Scientist: The target is the exodeoxyribonuclease 7 small subunit from a Vulcanimicrobiota bacterium.

Target sequence: MTTRLPQTFEEKLARIDAIVKELEGGTVELQRATELFKEGKVLARQCEALLRTAQEHIDEAAAEPKAGAAAAADSELRDELPF

Starting minibinder: SSKLRELLREAKELLEEFEKAPTPKEKDKVIKKIFKVMEEMVEEMEKEGITSKSDIEFLRSLIELAKELRAKKDFSTVQKVIKFFYLYFLLLLQ

Predicted complex (target, then binder):
Amino acid sequence: MTTRLPQTFEEKLARIDAIVKELEGGTVELQRATELFKEGKVLARQCEALLRTAQEHIDEAAAEPKAGAAAAADSELRDELPF
Amino acid sequence: SSKLRELLREAKELLEEFEKAPTPKEKDKVIKKIFKVMEEMVEEMEKEGITSKSDIEFLRSLIELAKELRAKKDFSTVQKVIKFFYLYFLLLLQ
Repeated sequence: MTTRLPQTFEEKLARIDAIVKELEGGTVELQRATELFKEGKVLARQCEALLRTAQEHIDEAAAEPKAGAAAAADSELRDELPF
Repeated sequence: SSKLRELLREAKELLEEFEKAPTPKEKDKVIKKIFKVMEEMVEEMEKEGITSKSDIEFLRSLIELAKELRAKKDFSTVQKVIKFFYLYFLLLLQ
């Protein structure tokens, strides 16, 4: 029950990377692949929204204040990007 | 169509070229080429009527997300989005 949903921008991108790796692995059943693509689509839209919100925040004011590894593995930094 | 297959092959080769590029400058050069190919892929898919307008709009939004991430110089993240685009595009051709 308690698998934590990706909350931060960085976690969402890490999940997209994991989805890509599973799909690239090759033998994913069609139903599973469909569900992975739906999840990835939601995550990508959320990432775009987070970038857009962060840009609006910067523009408005100073106020304020979330694997492809088949490709070369990019070390996951714990930095929160972008803002 | 043979045009779409050619574009898919080109995108895959450019993704491999991106991984091999030794410097951020060379990686950025490859990303610009990938964006052009991605735009051509979406245009051709739309022209051929293979998928829904909603899917075309989503594919275009992925290109825009990747471009915004590139502007922030987050190349590893750009690569992840481009790979997702490529795989989703393959799904739609099935």

Colleague: Every structure and effect on binding here is a computed prediction, presumably a reasonable guess, but not a measurement.

Scientist: How does K72Q, in the binder's third helix, affect affinity?

Colleague: It has no discernible effect on predicted affinity. Lysine rests against the target's L51, while the shorter, neutral glutamine only grazes it, so that contact seems to matter little. The starting design remains the reference.

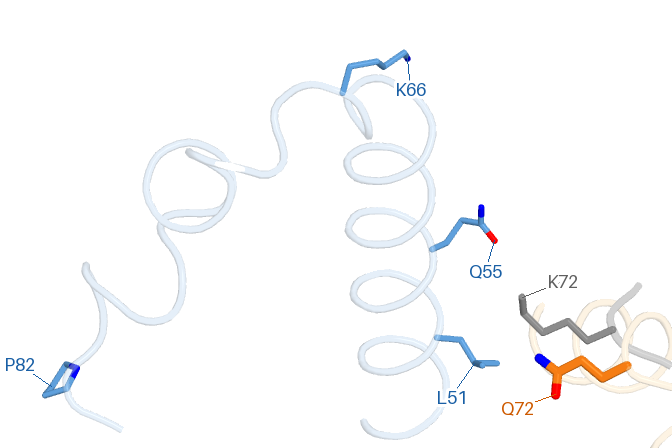
K72Q near target L51, Q55, K66 and P82, with the old side chain gray, the new one orange and target residues blue. The close-ups each come from a single predicted structure, whose polar contacts are dashed; the text goes by what most predictions agree on, which may be fewer bonds.

Scientist: What does Y88E, in the fourth helix, do to binding?

Colleague: It erodes predicted binding. Tyrosine lies against the target's F37, and with glutamate the binder cannot be placed reliably. A charged group is probably a poor substitute for a ring beside that nonpolar residue.

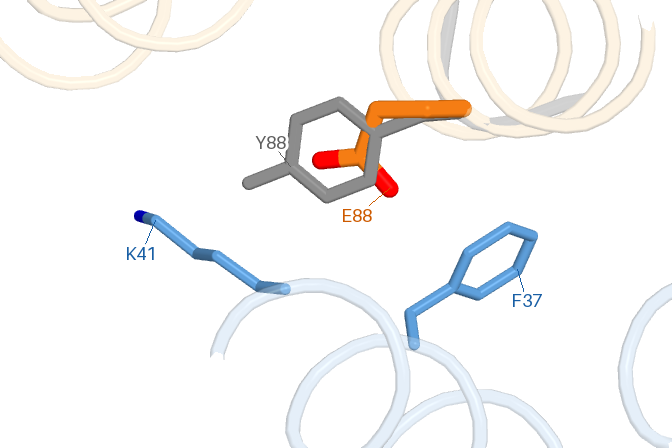
Y88E, laid onto the earlier design's pose, with target F37 and K41.

Scientist: Which way, if any, does S54D move binding?

Colleague: Upward, in the prediction. This third-helix serine only brushes the target's K41, whereas aspartate forms salt bridges with both K41 and R45. A negative charge seems to suit that positive patch. The binder's F84 also gains contact with target I19, and its Y88 with target K41. This becomes the reference.

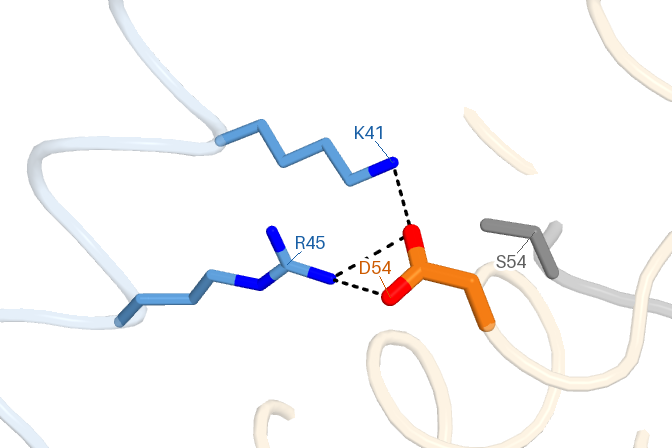
S54D with target K41 and R45.

Scientist: What is the effect of L87F on affinity?

Colleague: Predicted affinity decreases. In the fourth helix, leucine fits against the target's L23 and F37. Phenylalanine keeps F37 but trades L23 for the charged E24, and the binder's Y88 no longer leans on target K41. The rigid ring may fit this nonpolar spot less well, so leucine stays.

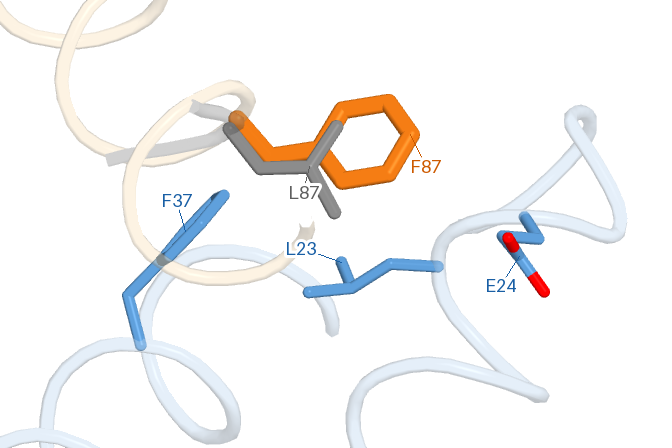
L87F with target L23, E24 and F37.

Scientist: How does Y88A alter binding?

Colleague: It erodes predicted binding severely. In the reference, tyrosine contacts the target's F37 and K41 and hydrogen-bonds to K41. Alanine offers only a methyl group, and no dependable pose emerges, suggesting that tyrosine helps anchor the binder.

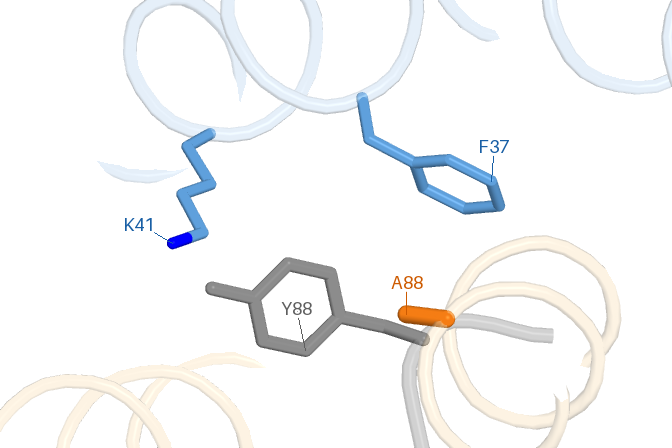
Y88A with target F37 and K41.

Scientist: In what direction, if any, does S61T take binding?

Colleague: The predicted direction is upward. Serine, in the third helix, hardly reaches the target's E48. Threonine settles against both R45 and E48, and the binder's L65 gains contact with E48 too. The extra methyl group probably fills a small gap. This is the new reference.

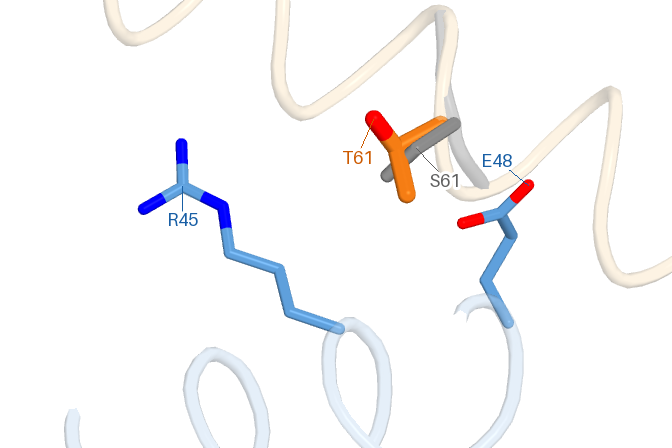
S61T with target R45 and E48.

Scientist: How does affinity respond to E57D?

Colleague: Predicted affinity is about the same. Neither acid makes lasting contact with the target from this third-helix position, and the charge is preserved. The reference keeps glutamate.

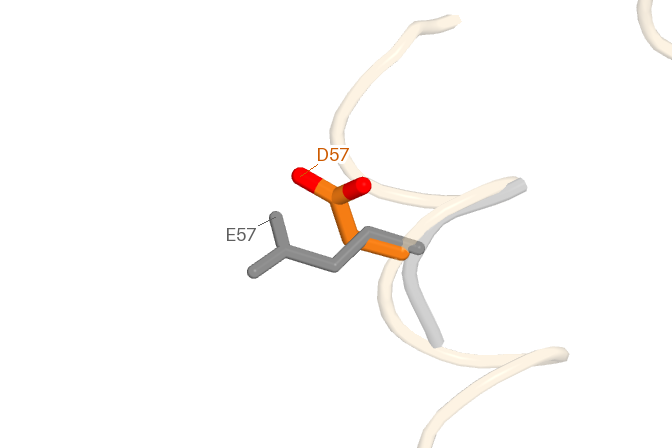
E57D, with no target residue close enough to be drawn.

Scientist: What does Y88F do to binding?

Colleague: It weakens predicted binding. Phenylalanine still meets the target's F37, but tyrosine's hydrogen bond and close contact with K41 are gone. The two residues differ only by a hydroxyl, so that group appears to matter.

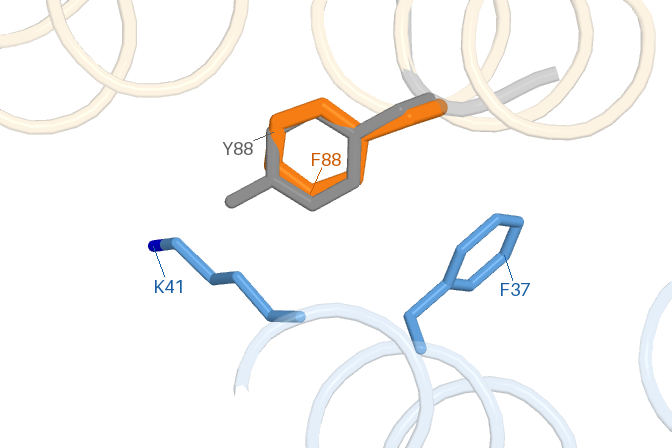
Y88F with target F37 and K41.

Scientist: With T61 now in the binder, which way does Y88A move binding?

Colleague: Sharply downward, as predicted. Alanine touches the target's F37 but loses tyrosine's hold on K41. The binder's F58 also comes away from target A44 and R45, so the disturbance seems to spread to the neighboring helix. A new backbone hydrogen bond between binder D54 and target R45 apparently cannot compensate.

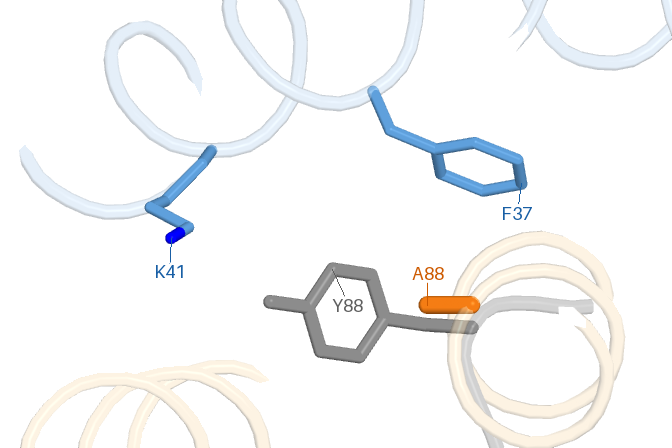
Y88A with target F37 and K41.

Scientist: What is the effect of T61N on affinity?

Colleague: Computed affinity decreases. Threonine sits against the target's R45 and E48, while asparagine only skims R52, and the binder adopts a different pose. Given the earlier serine result, compact, branched threonine may fit best here, although the altered pose makes a local explanation uncertain.

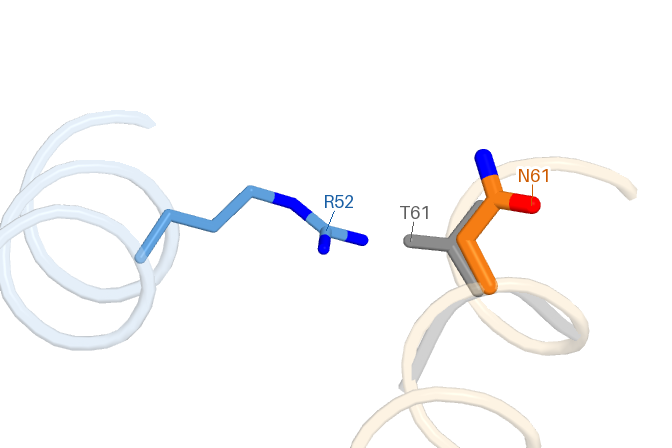
T61N with target R52, the old binder laid onto the new pose.

Scientist: How does F58M alter binding?

Colleague: It erodes predicted binding. This third-helix phenylalanine covers the target's K41, A44 and R45, and methionine keeps K41 and R45 but misses A44. The salt bridges from binder D54 to K41 and R45, and from binder D55 to K41, also disappear. The ring may hold those flexible target side chains where the acids can reach them, and it stays in the reference.

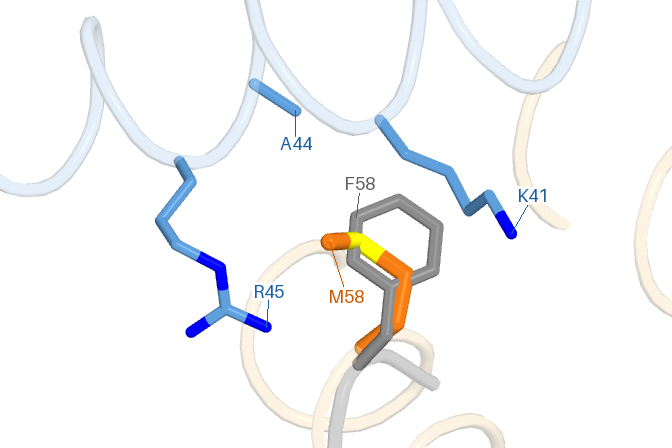
F58M with target K41, A44 and R45.

Scientist: Which way, if any, does K80S move binding?

Colleague: Strongly upward, according to the prediction. Lysine, in the fourth helix, touches the target's D17 and forms a salt bridge with it. Serine keeps the contact and makes a hydrogen bond instead, while the binder's L65 loses touch with target E48. A short side chain may sit more comfortably here, but the contacts don't explain so large a gain. This becomes the reference.

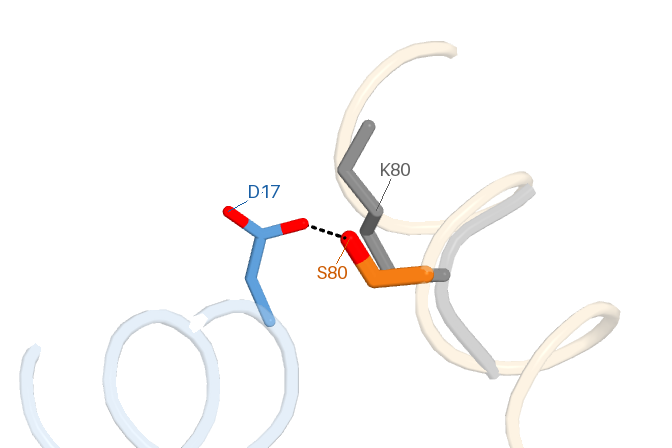
K80S with target D17.

Scientist: How does E68S affect affinity?

Colleague: There is no discernible predicted effect. Glutamate, in the third helix, lies against the target's L51, which the smaller serine scarcely reaches. As at binder position 72, loosening contact with L51 seems to cost little. Glutamate is retained.

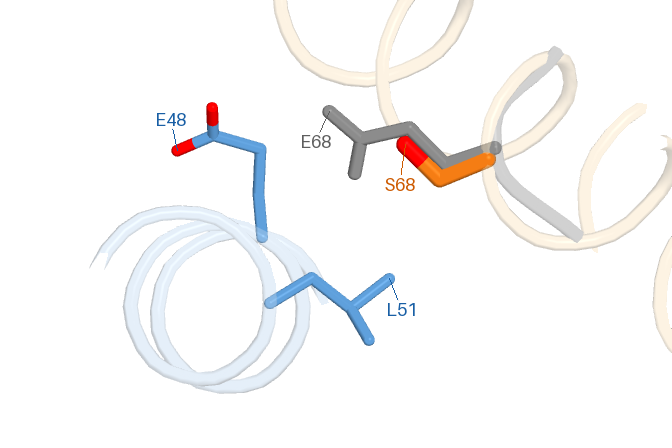
E68S with target E48 and L51.

Scientist: What does Y88S do to binding?

Colleague: It reduces predicted binding. Serine touches the target's F37 but loses tyrosine's contact and hydrogen bond with K41. The binder's F58 leaves target A44 and R45, its F84 shifts from target I19 to I16, and its D54 gains a backbone hydrogen bond with R45. A hydroxyl alone seems insufficient without the ring to carry it out to K41.

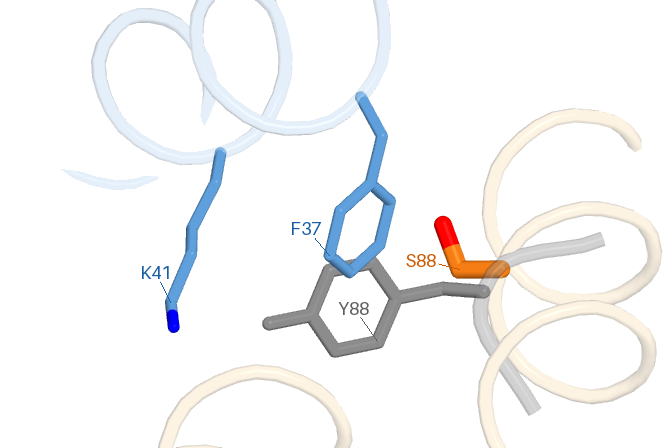
Y88S with target F37 and K41.

Scientist: With S80 now in the binder, where does E57D take binding?

Colleague: Predicted binding stays put. Glutamate and aspartate again have no persistent target partner, so the reference stands.

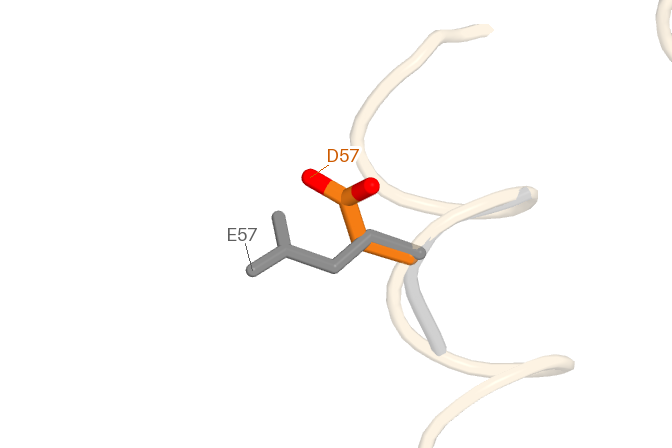
E57D, with no target residue close enough to be drawn.

Scientist: What is the effect of P24A on affinity?

Colleague: None is discernible in the prediction. Alanine frees a backbone that proline constrains, but neither residue engages the target consistently from this spot in the binder's second helix. Proline stays.

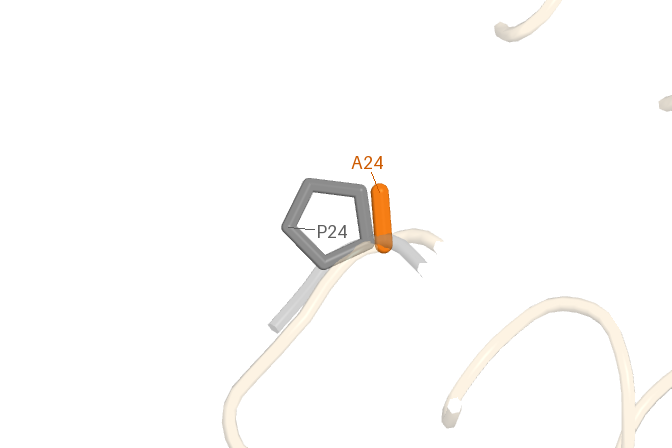
P24A, with no target residue close enough to be drawn.

Scientist: How does K72L alter binding?

Colleague: It leaves predicted binding about as it is. In this reference, lysine rests against F83, in a loop at the target's end. Leucine gives that up and only brushes target L51, so a greasier side chain appears to gain nothing.

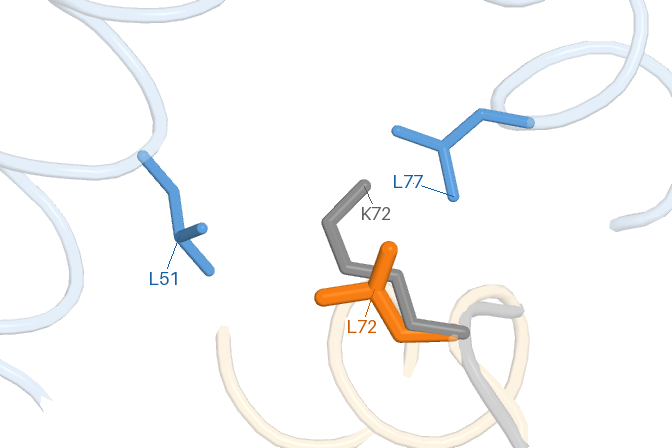
K72L with target L51 and L77, the old binder laid onto the new pose.

Scientist: Which way, if any, does the binder change K83R move binding?

Colleague: In neither direction, by the prediction. Both lysine and arginine reach from the fourth helix to touch the target's V20 and form a salt bridge with E24. With arginine, the close packing against E24 passes to the binder's L87. Either long, positive side chain seems to serve, and the reference keeps lysine.

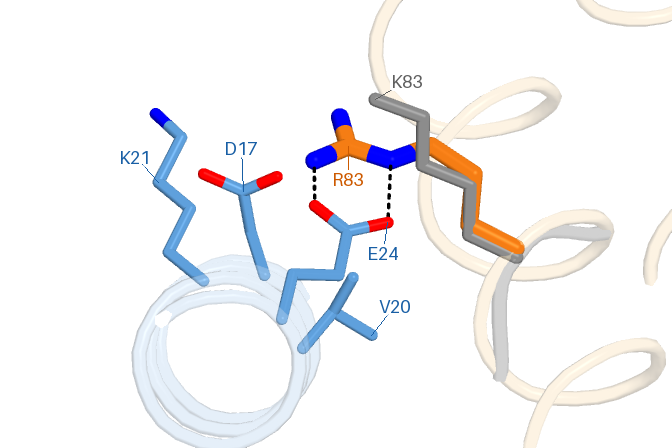
K83R with target D17, V20, K21 and E24.

Scientist: How does K72V affect affinity?

Colleague: Predicted affinity is essentially unchanged. Valine loses lysine's contact with target F83 and finds no stable replacement. Together with glutamine and leucine, it suggests that this position contributes little.

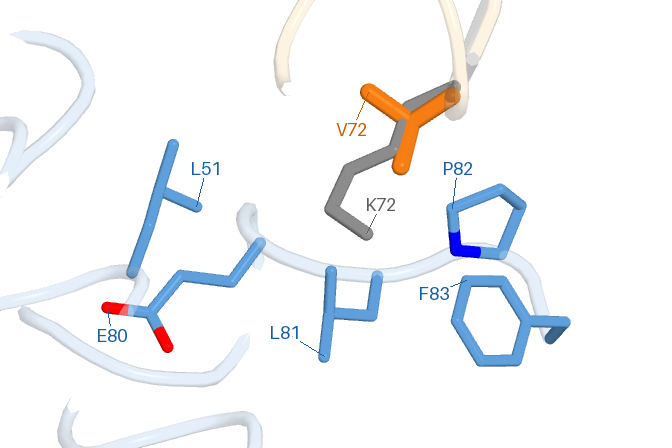
K72V with target L51, E80, L81, P82 and F83.

Scientist: Which design comes out best overall?

Colleague: The one carrying S54D, S61T and K80S. Its interface is modelled with confidence, and it is predicted to bind far better than the start.

Final sequence: SSKLRELLREAKELLEEFEKAPTPKEKDKVIKKIFKVMEEMVEEMEKEGITSKDDIEFLRTLIELAKELRAKKDFSTVQSVIKFFYLYFLLLLQ

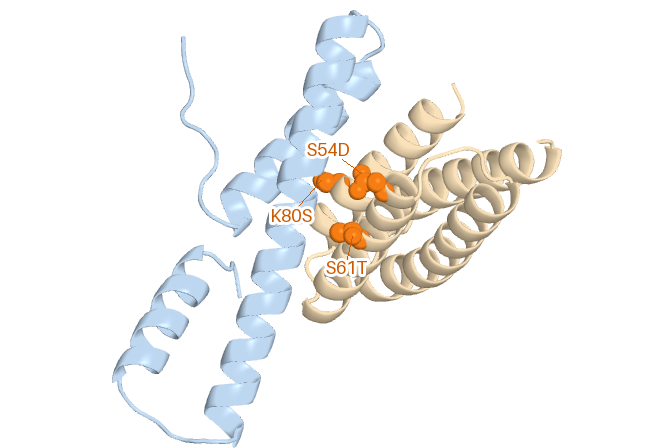
The whole final complex, with the target pale blue, the binder pale orange and the side chains that differ from the start as orange spheres.

Scientist: What does this target want from a binder?

Colleague: The predictions favor two helices that combine nonpolar packing with well-placed polar groups. On the binder's third helix, they favor aspartate at 54, joining D55 at the target's positive K41 and R45 patch. They also favor phenylalanine at 58, over target K41, A44 and R45, and compact threonine at 61, against target E48.

On the fourth helix, they favor small, polar serine at 80, facing target D17, and leucine at 87, against target V20, L23 and F37. Position 88 appears to need tyrosine, with both ring and hydroxyl, to engage target K41. At 83, lysine and arginine pair with target E24 about equally well. The binder's L65, L69, T77, F84 and L91 supply further contact with nonpolar target residues, though no step tests them.

Binder positions 24, 57, 68 and 72 tolerate the changes tried. The predictions argue against methionine at 58, asparagine at 61, phenylalanine at 87, and every replacement tried for Y88, especially alanine.